# A nanobody against a carboxypeptidase family protein: substitutions across the paratope

## The site and the starting template

The target is a carboxypeptidase family protein from an alphaproteobacterium, possibly a single domain of it, and the binder is a nanobody of 112 residues. Both chains are numbered sequentially from their first residue, so the binder's numbers do not follow an antibody numbering scheme.

Target sequence: MIRPALVLLLLGLSAGITQAQSPSATISGELSYPSDHIPQDLRICAISLLTREGICTSRKTRRGRVTRYELKVPPGSYHVHATTAEWDGPPAYYSEFVTCGLDIKCPSHKPIAVTVKAGERRDGVHPGDWYAN

Starting binder sequence: EVQLVESGGGLVQAGGSLRLSCVASGINYNLGFMAWYRQPPGNERDWVATIDEDDTRYADSVKGRFTVSRDNAKNTLYLQMNSLEPEDTATYYCWDMVTLIWGQGTLVTVSS

Structure prediction before any mutation:
Amino acid sequence: MIRPALVLLLLGLSAGITQAQSPSATISGELSYPSDHIPQDLRICAISLLTREGICTSRKTRRGRVTRYELKVPPGSYHVHATTAEWDGPPAYYSEFVTCGLDIKCPSHKPIAVTVKAGERRDGVHPGDWYAN
Amino acid sequence: EVQLVESGGGLVQAGGSLRLSCVASGINYNLGFMAWYRQPPGNERDWVATIDEDDTRYADSVKGRFTVSRDNAKNTLYLQMNSLEPEDTATYYCWDMVTLIWGQGTLVTVSS
Repeated sequence: MIRPALVLLLLGLSAGITQAQSPSATISGELSYPSDHIPQDLRICAISLLTREGICTSRKTRRGRVTRYELKVPPGSYHVHATTAEWDGPPAYYSEFVTCGLDIKCPSHKPIAVTVKAGERRDGVHPGDWYAN
Repeated sequence: EVQLVESGGGLVQAGGSLRLSCVASGINYNLGFMAWYRQPPGNERDWVATIDEDDTRYADSVKGRFTVSRDNAKNTLYLQMNSLEPEDTATYYCWDMVTLIWGQGTLVTVSS
């Protein structure tokens, strides 16, 4: 006589699903550095202009000669910058200098506020202004 | 409106130490994105140190001698300066990386 082994299958999906994350947005762009390489420790942060909290990554994706980053952030407004221990200077922002073309004639290094909505994908945010002081 | 007020500057002999404070007022602050700059007499403003959440970074000229820290409960950013050299003579400014506001500066003079 074999006893039926009662295996209670506990449904393990309950608590994890009920803690659904807020809808996020994506900020992405290309990385640069005034050298022939991208530092391995290069860190990209989106800093909330409202809460003053930062969401950062050092994760990079390379395709050919282009190195990129991606950040998932709550909806909001951000300054985006890059830092590395190899750089003896201030952080590199996504700034008016970047959107002007990194040209000596560009008049401004002012960081650009990046405003994103829930579910939005905002590309072209290049934290490449290594030339502010 | 946000204000940043530096203090703790003064005259010190080479090899001495000072601690600078930067008090933020006018908002509820997380001081996780702040920097210190200095302006030597007759020169441009130079980067000294950055605090970025728990990550701190320093200019090569001050590495190992200067330490940045924060106390969010007191809305205060600190710069501990040890083994001071005459070339550290400058007006020291704190900078808020979120609002882009500068403090008024505090003068540090290091005599030989």

The structures and the outcomes described here are all computed; no experiment has tested any of them.

The site on the target is mostly a strand surface, bordered by loops. Its strands contribute two positive charges, Arg43 and Arg52, along with Ile47, Glu53, Gly54, His79, His81 and Thr83. The loops add Leu49, the stretch from Thr84 to Tyr93, and Pro111. The surface therefore offers greasy patches, exposed backbone and two arginines that can pair with acids.

In the starting model, the binder's first loop places Tyr29 and Asn30 at target Arg52 and Phe33 against target Ile47, Glu53 and Gly54. The second loop sends Asp52 and Asp55 to target Arg43, and Arg57 to target Asp41, Thr83 and Thr84. In the third loop, Trp95 meets target Tyr93, Asp96 pairs with target Arg52, Val98 covers target Leu49 and Arg52, and Leu100 rests on target His79 and Pro111. Framework residues Tyr37 and Trp47 lie over the loop from target Asp88 to Pro90.

## The third loop and the contacts at Arg52

The first variant carries M97I. Met97 sits in the binder's third loop, where it makes only slight contact with target His79, His81, Pro91 and Tyr93. M97I is predicted to render the binder less potent at binding the target, and the template stays as it is. The new side chain cannot be placed with confidence. Both residues are hydrophobic, so the difference may lie in isoleucine's stiffer, branched shape, though the contacts do not settle it.

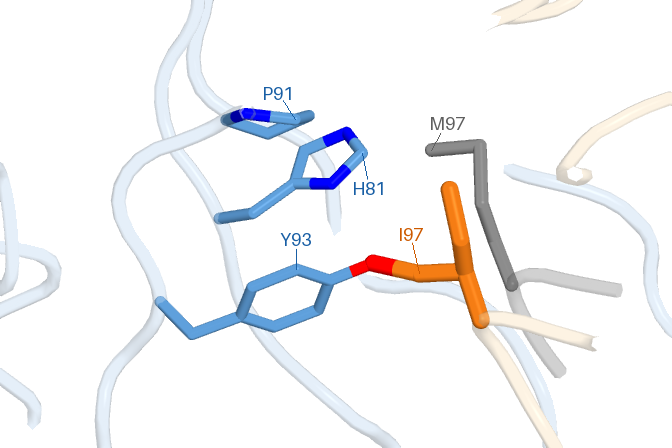
M97I in close-up, with the old side chain in gray, the new one in orange and target residues His81, Pro91 and Tyr93 in blue. Throughout, dashed lines are the polar contacts of just the one model drawn; the text follows the consensus of the predictions, so the two can differ.

The next variant combines N30S + T99I. Asn30, in the first loop, uses its backbone to hydrogen-bond target Arg52; Thr99, in the third, only grazes that same arginine. Basically, the pair is expected to push binding downward, so the template is retained. Neither new residue has a reliable modelled position. A backbone hydrogen bond does not strictly depend on the side chain, so the contacts leave this result largely unexplained, and the two substitutions cannot be separated.

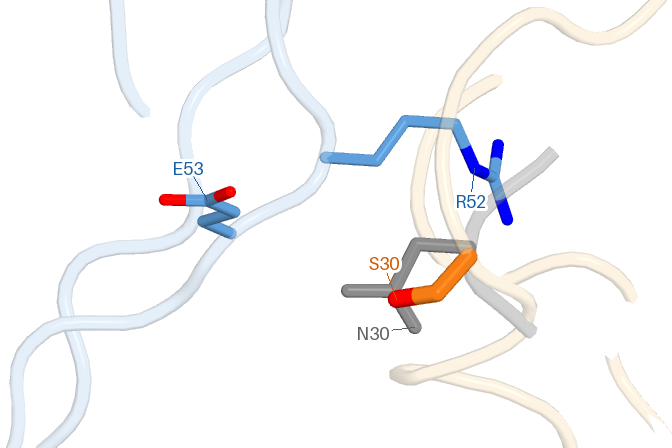
N30S, with the variant laid onto the earlier design's pose, beside target residues Arg52 and Glu53.

R57T + D96N alters two charged positions at once. Arg57, in the second loop, forms a salt bridge with target Asp41 and packs against target Thr83 and Thr84, while Asp96, in the third loop, forms a salt bridge with target Arg52. The predicted affinity conferred by R57T + D96N trails that of the template, which is kept. No dependable contacts emerge for either replacement. Threonine and asparagine are both neutral, so a plausible reason is that two charge pairs are given up together; which matters more is not resolved.

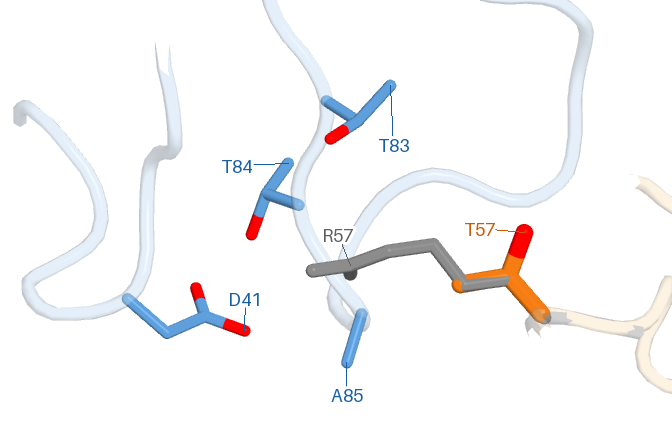
R57T, with the variant laid onto the earlier design's pose, beside target residues Asp41, Thr83, Thr84 and Ala85.

I27T + F33L moves to the first loop. Ile27 has no steady contact with the target, whereas Phe33 lies against target Ile47, Glu53 and Gly54. The model predicts that I27T + F33L renders the binder less potent at binding the target, and the template is unchanged. The variant's pose is uncertain. Leucine is smaller than phenylalanine and lacks its ring, which may leave the surface around Ile47 less well covered, but a contribution from I27T cannot be excluded.

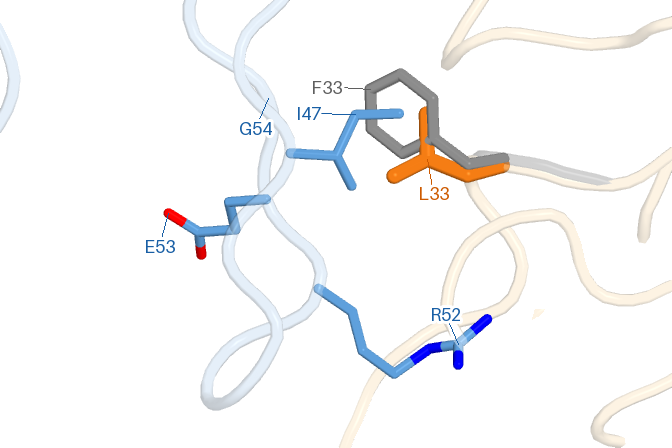
F33L, with the variant laid onto the earlier design's pose, beside target residues Ile47, Arg52, Glu53 and Gly54.

D96I returns to the third loop, this time as a single substitution. Asp96 provides the salt bridge to target Arg52. Basically, D96I is predicted to push binding downward, and the template stands. Isoleucine has no trustworthy placement. It carries no charge and cannot pair with an arginine, which is the likely reason, and this agrees with the earlier variant in which asparagine occupied the position.

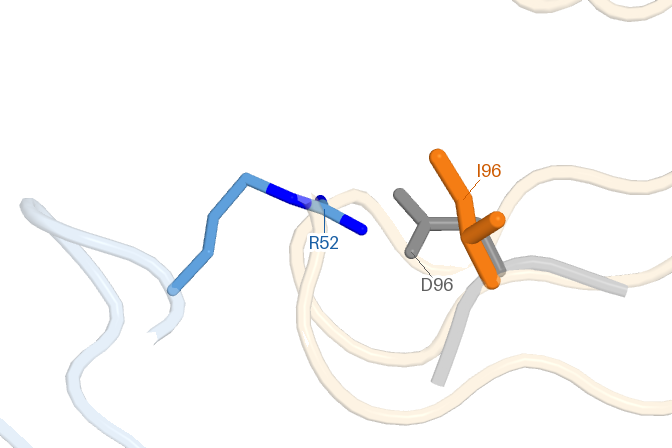
D96I, with the variant laid onto the earlier design's pose, beside target residue Arg52.

## The centre of the site and the Pro111 edge

F33Y + D52E changes the middle of the interface. In the template, Phe33 packs on target Ile47, Glu53 and Gly54, and Asp52, in the second loop, forms a salt bridge with target Arg43. The predicted affinity conferred by F33Y + D52E far exceeds that of the template, so this variant becomes the new template. Tyr33 keeps all of phenylalanine's packing and adds a side-chain hydrogen bond to the backbone of target Gly54. Glu52 keeps the salt bridge with Arg43 and adds a hydrogen bond to target His81. Binder Glu53 loses its own hydrogen bond to the Gly54 backbone. Each substitution appears to retain the old chemistry while adding a polar contact, but their shares of the gain are unknown.

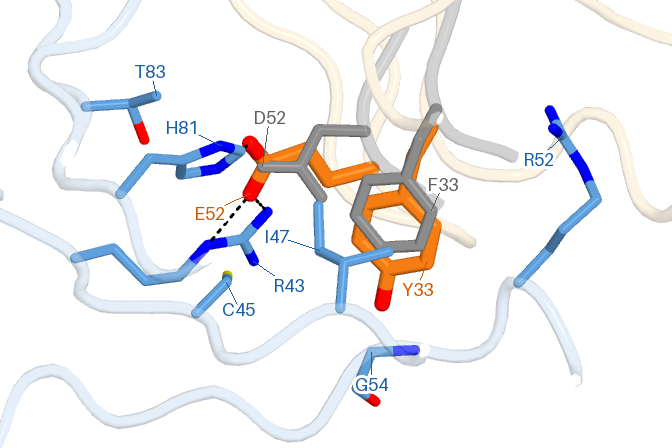
F33Y + D52E in close-up, with target residues Arg43, Cys45, Ile47, Arg52, Gly54, His81 and Thr83.

L100Y acts at the end of the third loop, where Leu100 now packs on target Tyr93 and Pro111. L100Y is predicted to render the binder more potent at binding the target, and it is carried forward. Tyr100 stays on Pro111, extends to target Lys110 and hydrogen-bonds the backbone of target His109. Elsewhere, Asn30 and Arg57 gain hydrogen bonds to target backbone, at Arg52 for the former and at Trp87 and Gly89 for the latter. The likely benefit is that tyrosine offers both a ring and a polar group to this edge.

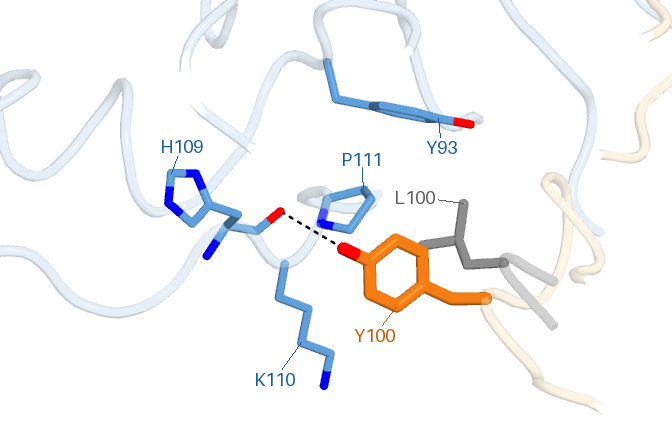
L100Y in close-up, with target residues Tyr93, His109, Lys110 and Pro111.

Y33Q + E52L revisits the two central positions. Tyr33 packs on target Ile47 and Gly54, and Glu52 holds target Arg43 by a salt bridge and target His81 by a hydrogen bond. Basically, the computed effect of Y33Q + E52L is to push binding far downward, and the template is kept. Gln33 still reaches Ile47 but no longer Gly54, and Leu52 makes only marginal contact with target His81 and Thr83. A probable cause is the combined loss of an aromatic ring and of the charge facing Arg43; the pairing prevents a finer assignment.

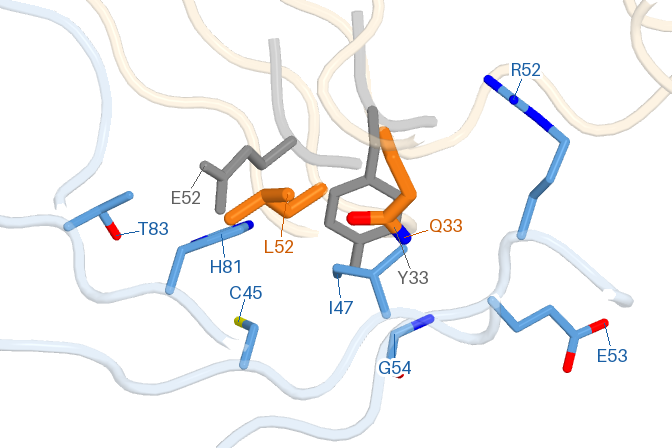
Y33Q + E52L in close-up, with target residues Cys45, Ile47, Arg52, Glu53, Gly54, His81 and Thr83.

## The second loop, positions 55 and 57

D55E + R57Y works on the outer part of the second loop. Asp55 forms a salt bridge with target Arg43, and Arg57 hydrogen-bonds the backbone of target Trp87 and Gly89. The affinity predicted for D55E + R57Y exceeds that of the template, and the variant takes over that role. Glu55 now only skims Arg43, while Tyr57 packs on target Thr83, Thr84 and Ala85. Glu52 gains contacts with His81 and Thr83, and Tyr29 packs on Arg52. Since the contact at position 55 weakens, the improvement may owe more to the aromatic packing at 57, though the two are not tested apart.

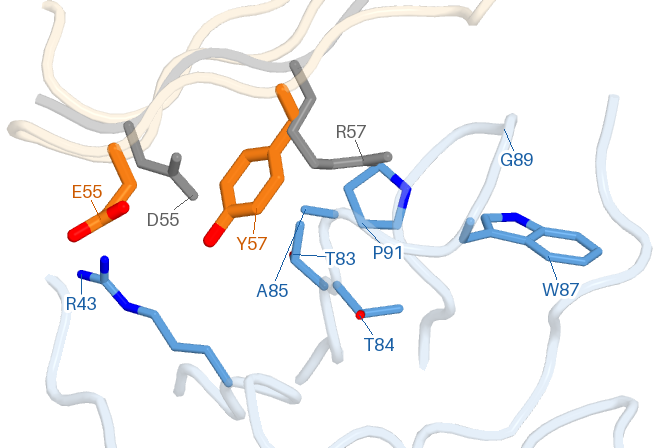
D55E + R57Y in close-up, with target residues Arg43, Thr83, Thr84, Ala85, Trp87, Gly89 and Pro91.

E55Q + Y57K alters the same two positions again. Glu55 has its marginal contact with target Arg43, and Tyr57 covers target Thr83, Thr84 and Ala85. E55Q + Y57K is expected to render the binder less potent at binding the target, so the template is unchanged. This happens despite new polar contacts: Gln55 hydrogen-bonds Arg43, and Lys57 hydrogen-bonds the backbone of target Thr84, Trp87 and Gly89 while still packing on Ala85. Glu52, however, loses its contacts with His81 and Thr83. The loss of a tyrosine ring from the threonine patch is a reasonable explanation, but not an isolated one.

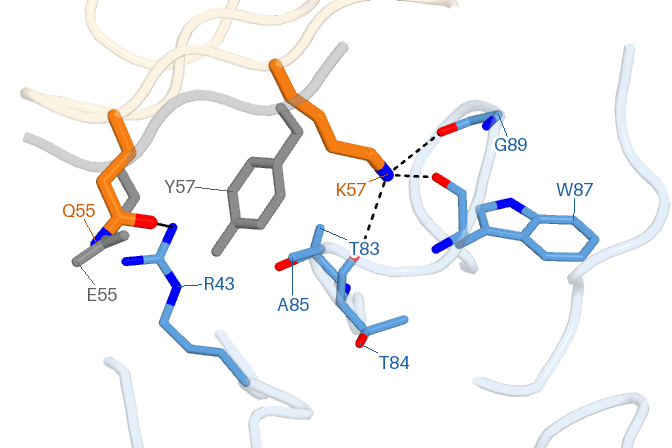
E55Q + Y57K in close-up, with target residues Arg43, Thr83, Thr84, Ala85, Trp87 and Gly89.

## The third loop, positions 99 and 100

T99N is a single substitution in the third loop, at a residue that merely brushes target Arg52. Basically, T99N is predicted to push binding far downward, and the template remains. Asn99 makes the same slight contact as threonine did. The visible change is at Glu52, which loses its contacts with target His81 and Thr83. The contacts do not show how position 99 would cause this, so the size of the effect remains unexplained.

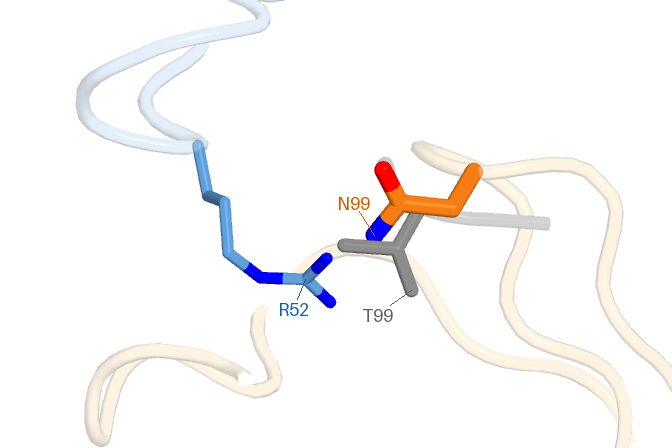
T99N in close-up, with target residue Arg52.

Y100L puts leucine at position 100 once more, now with Glu55 and Tyr57 in the second loop. Tyr100 in this template packs only on target Pro111. The predicted affinity conferred by Y100L exceeds that of the template, and Leu100 is carried forward. It packs on both target His79 and Pro111. Glu55 gains a salt bridge with Arg43, and the backbone of Met97 gains a hydrogen bond to target His79. The preference at position 100 therefore seems to depend on the rest of the binder, with the compact hydrophobic residue perhaps fitting better in this setting.

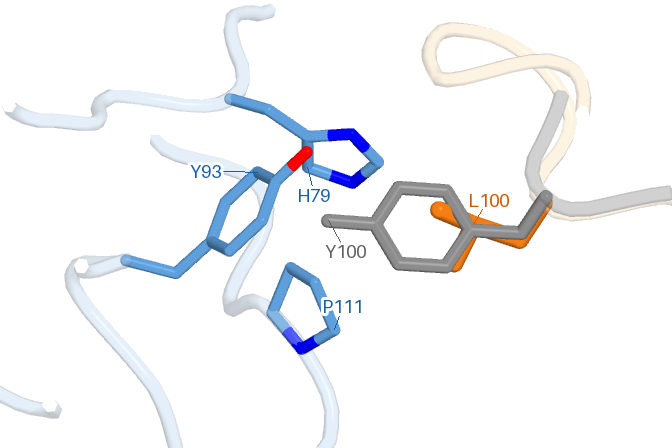
Y100L in close-up, with target residues His79, Tyr93 and Pro111.

## The second loop, positions 52, 55 and 59

E52Y tests position 52 alone. Glu52 forms a salt bridge with target Arg43, and it hydrogen-bonds and packs on both target His81 and Thr83. The model predicts that E52Y renders the binder far less potent at binding the target, and the template is kept. Tyr52 cannot be positioned with confidence. It is neutral and bulkier than glutamate, so the loss of the charge pair with Arg43 is the simplest explanation.

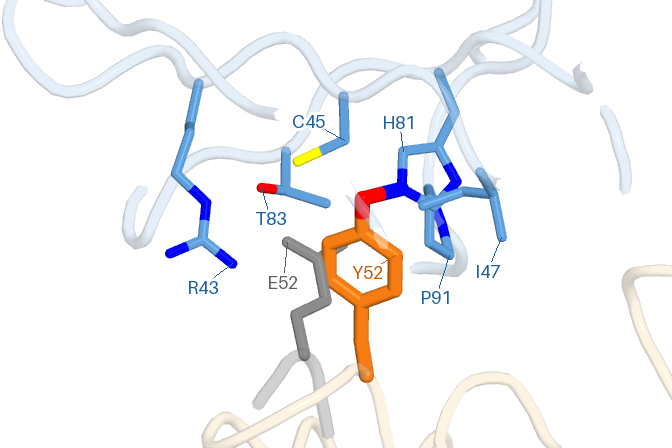
E52Y in close-up, with target residues Arg43, Cys45, Ile47, His81, Thr83 and Pro91.

E55A + A59G trims two side chains. Glu55 packs on target Arg43 and forms a salt bridge with it; Ala59 makes slight contact with target Asp88. Basically, E55A + A59G is predicted to push binding nowhere, and the template is not replaced. Ala55 barely reaches Arg43, and Gly59 touches Asp88 much as alanine did. Glu52 still pairs with Arg43, which may be why the second acid appears dispensable, unless the two substitutions offset one another.

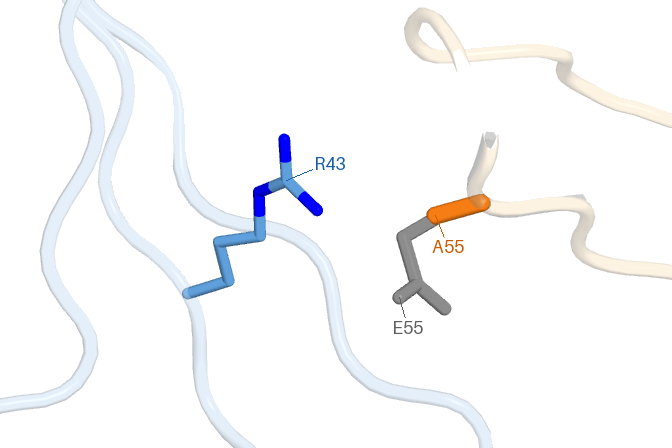
E55A in close-up, with target residue Arg43.

## The hydrophobic contacts of the first and third loops

V98W enlarges a third-loop residue that packs on target Leu49 and Arg52. The predicted affinity conferred by V98W trails that of the template by a wide margin, and valine stays. The model gives tryptophan no settled position. Its side chain is much larger than valine's, and the space beside Leu49 and Arg52 probably does not accommodate it.

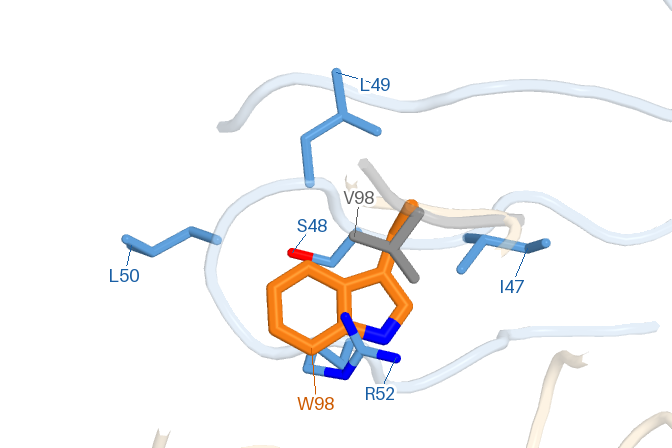
V98W, with the variant laid onto the earlier design's pose, beside target residues Ile47, Ser48, Leu49, Leu50 and Arg52.

Y29M + Y33D replaces two first-loop tyrosines. Tyr29 packs on target Arg52, and Tyr33 on target Ile47 and Gly54. Y29M + Y33D is predicted to render the binder far less potent at binding the target, leaving the template in place. Neither replacement has contacts that can be relied on. Aspartate puts a negative charge where a ring had covered Ile47, a poor match for a hydrophobic neighbour, although the loss of Tyr29 may also contribute.

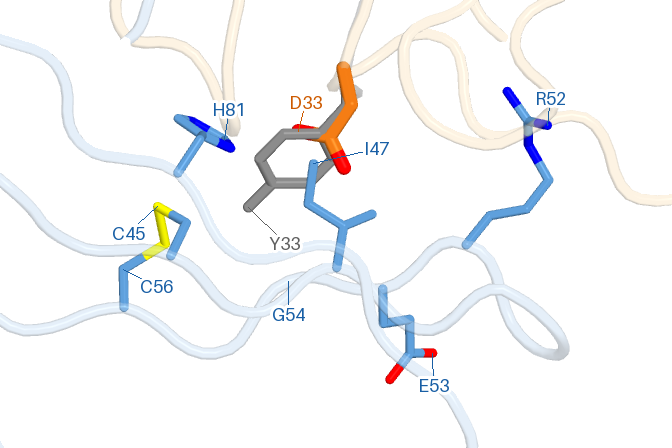
Y33D, with the variant laid onto the earlier design's pose, beside target residues Cys45, Ile47, Arg52, Glu53, Gly54, Cys56 and His81.

Y33L + M97Q affects two residues that meet at target Ile47. Tyr33 packs there and on Gly54; Met97 packs there too, and its backbone hydrogen-bonds target His79. Basically, the expected effect of Y33L + M97Q is to push binding far downward, so the template is retained. The modelled interface is not reliable at either position. One substitution removes a ring and the other makes a hydrophobic side chain polar, and both changes probably weaken the cover over Ile47.

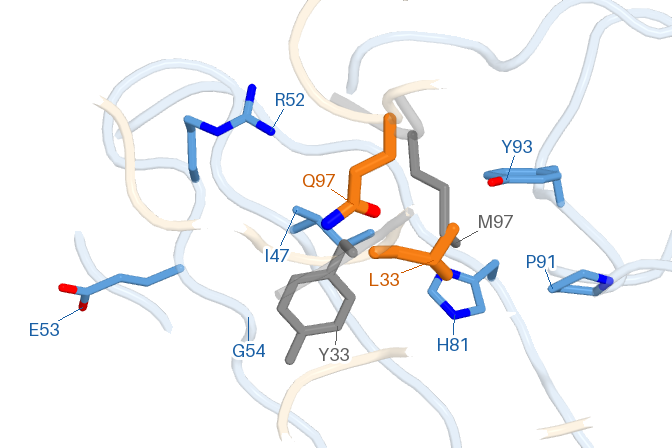
Y33L + M97Q, with the variant laid onto the earlier design's pose, beside target residues Ile47, Arg52, Glu53, Gly54, His81, Pro91 and Tyr93.

Y33W + Y57L changes one tyrosine in each of the first two loops. Tyr33 covers target Ile47 and Gly54, and Tyr57 covers target Thr83, Thr84 and Ala85. The affinity predicted for Y33W + Y57L trails that of the template by a wide margin, and the template stands. Trp33 actually gains contacts, packing on target Cys45, Ile47, Gly54 and His81 and hydrogen-bonding the backbone of Arg52. Leu57, however, retains only Thr83, and Glu52 loses its salt bridge with Arg43 and its contacts with Thr83. The added bulk at 33 may disturb its surroundings, but the effect of Leu57 cannot be separated from it.

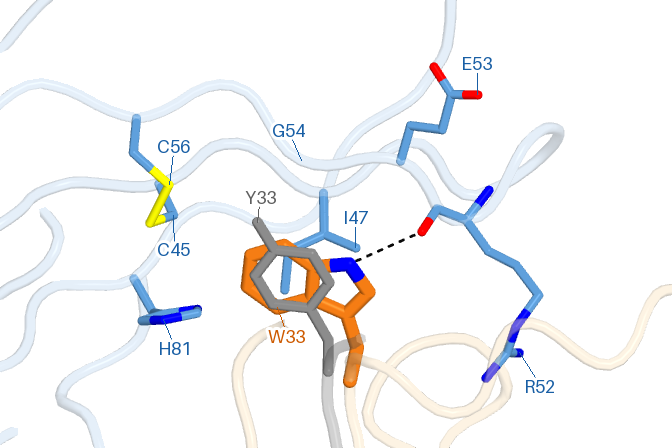
Y33W in close-up, with target residues Cys45, Ile47, Arg52, Glu53, Gly54, Cys56 and His81.

## The final model

The overall best design is the template established by Y100L. It differs from the starting binder by F33Y, D52E, D55E and R57Y, with leucine at position 100 as at the outset, and it is predicted to bind far better than the start.

Final binder sequence: EVQLVESGGGLVQAGGSLRLSCVASGINYNLGYMAWYRQPPGNERDWVATIEEDETYYADSVKGRFTVSRDNAKNTLYLQMNSLEPEDTATYYCWDMVTLIWGQGTLVTVSS

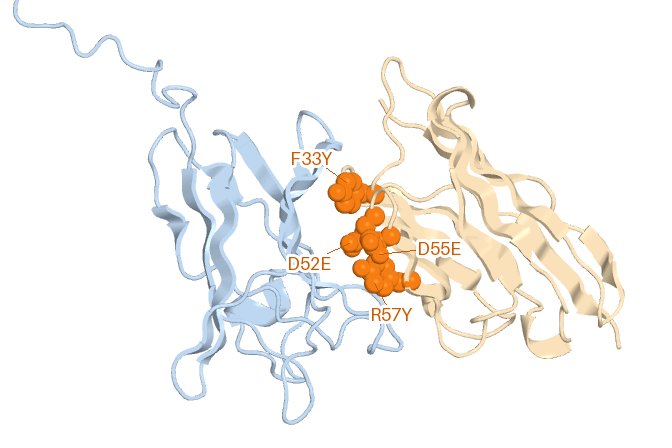
The whole final complex, with the target in pale blue, the binder in pale orange and the side chains that differ from the start as orange spheres.

## What this target wants from a binder

The predictions favor an acid at binder position 52, facing target Arg43. Glutamate also reaches His81 and Thr83, and the single change to tyrosine is predicted to be very costly. A second acid at position 55 appears optional, since its removal together with A59G costs nothing in the model. An acid at position 96, opposite target Arg52, is also favored: isoleucine alone is predicted to weaken binding, as is asparagine in combination with R57T.

Over target Ile47 and Gly54, the predictions favor tyrosine at position 33. Leucine, glutamine, aspartate and tryptophan all accompany losses there, though always alongside a second substitution. Tyrosine also looks best at position 57, against Thr83, Thr84 and Ala85, with the same reservation.

In the third loop, the predictions favor keeping methionine at position 97, a small hydrophobic residue at 98 and threonine at 99, even though the contacts explain the last of these poorly. Position 100 accepts leucine or tyrosine depending on its surroundings, with leucine preferred in the final setting. What the models advise against is removing the acids at 52 and 96, forcing bulk into position 98, and counting new contacts as gains when they come at the expense of Glu52 or the tyrosine packing.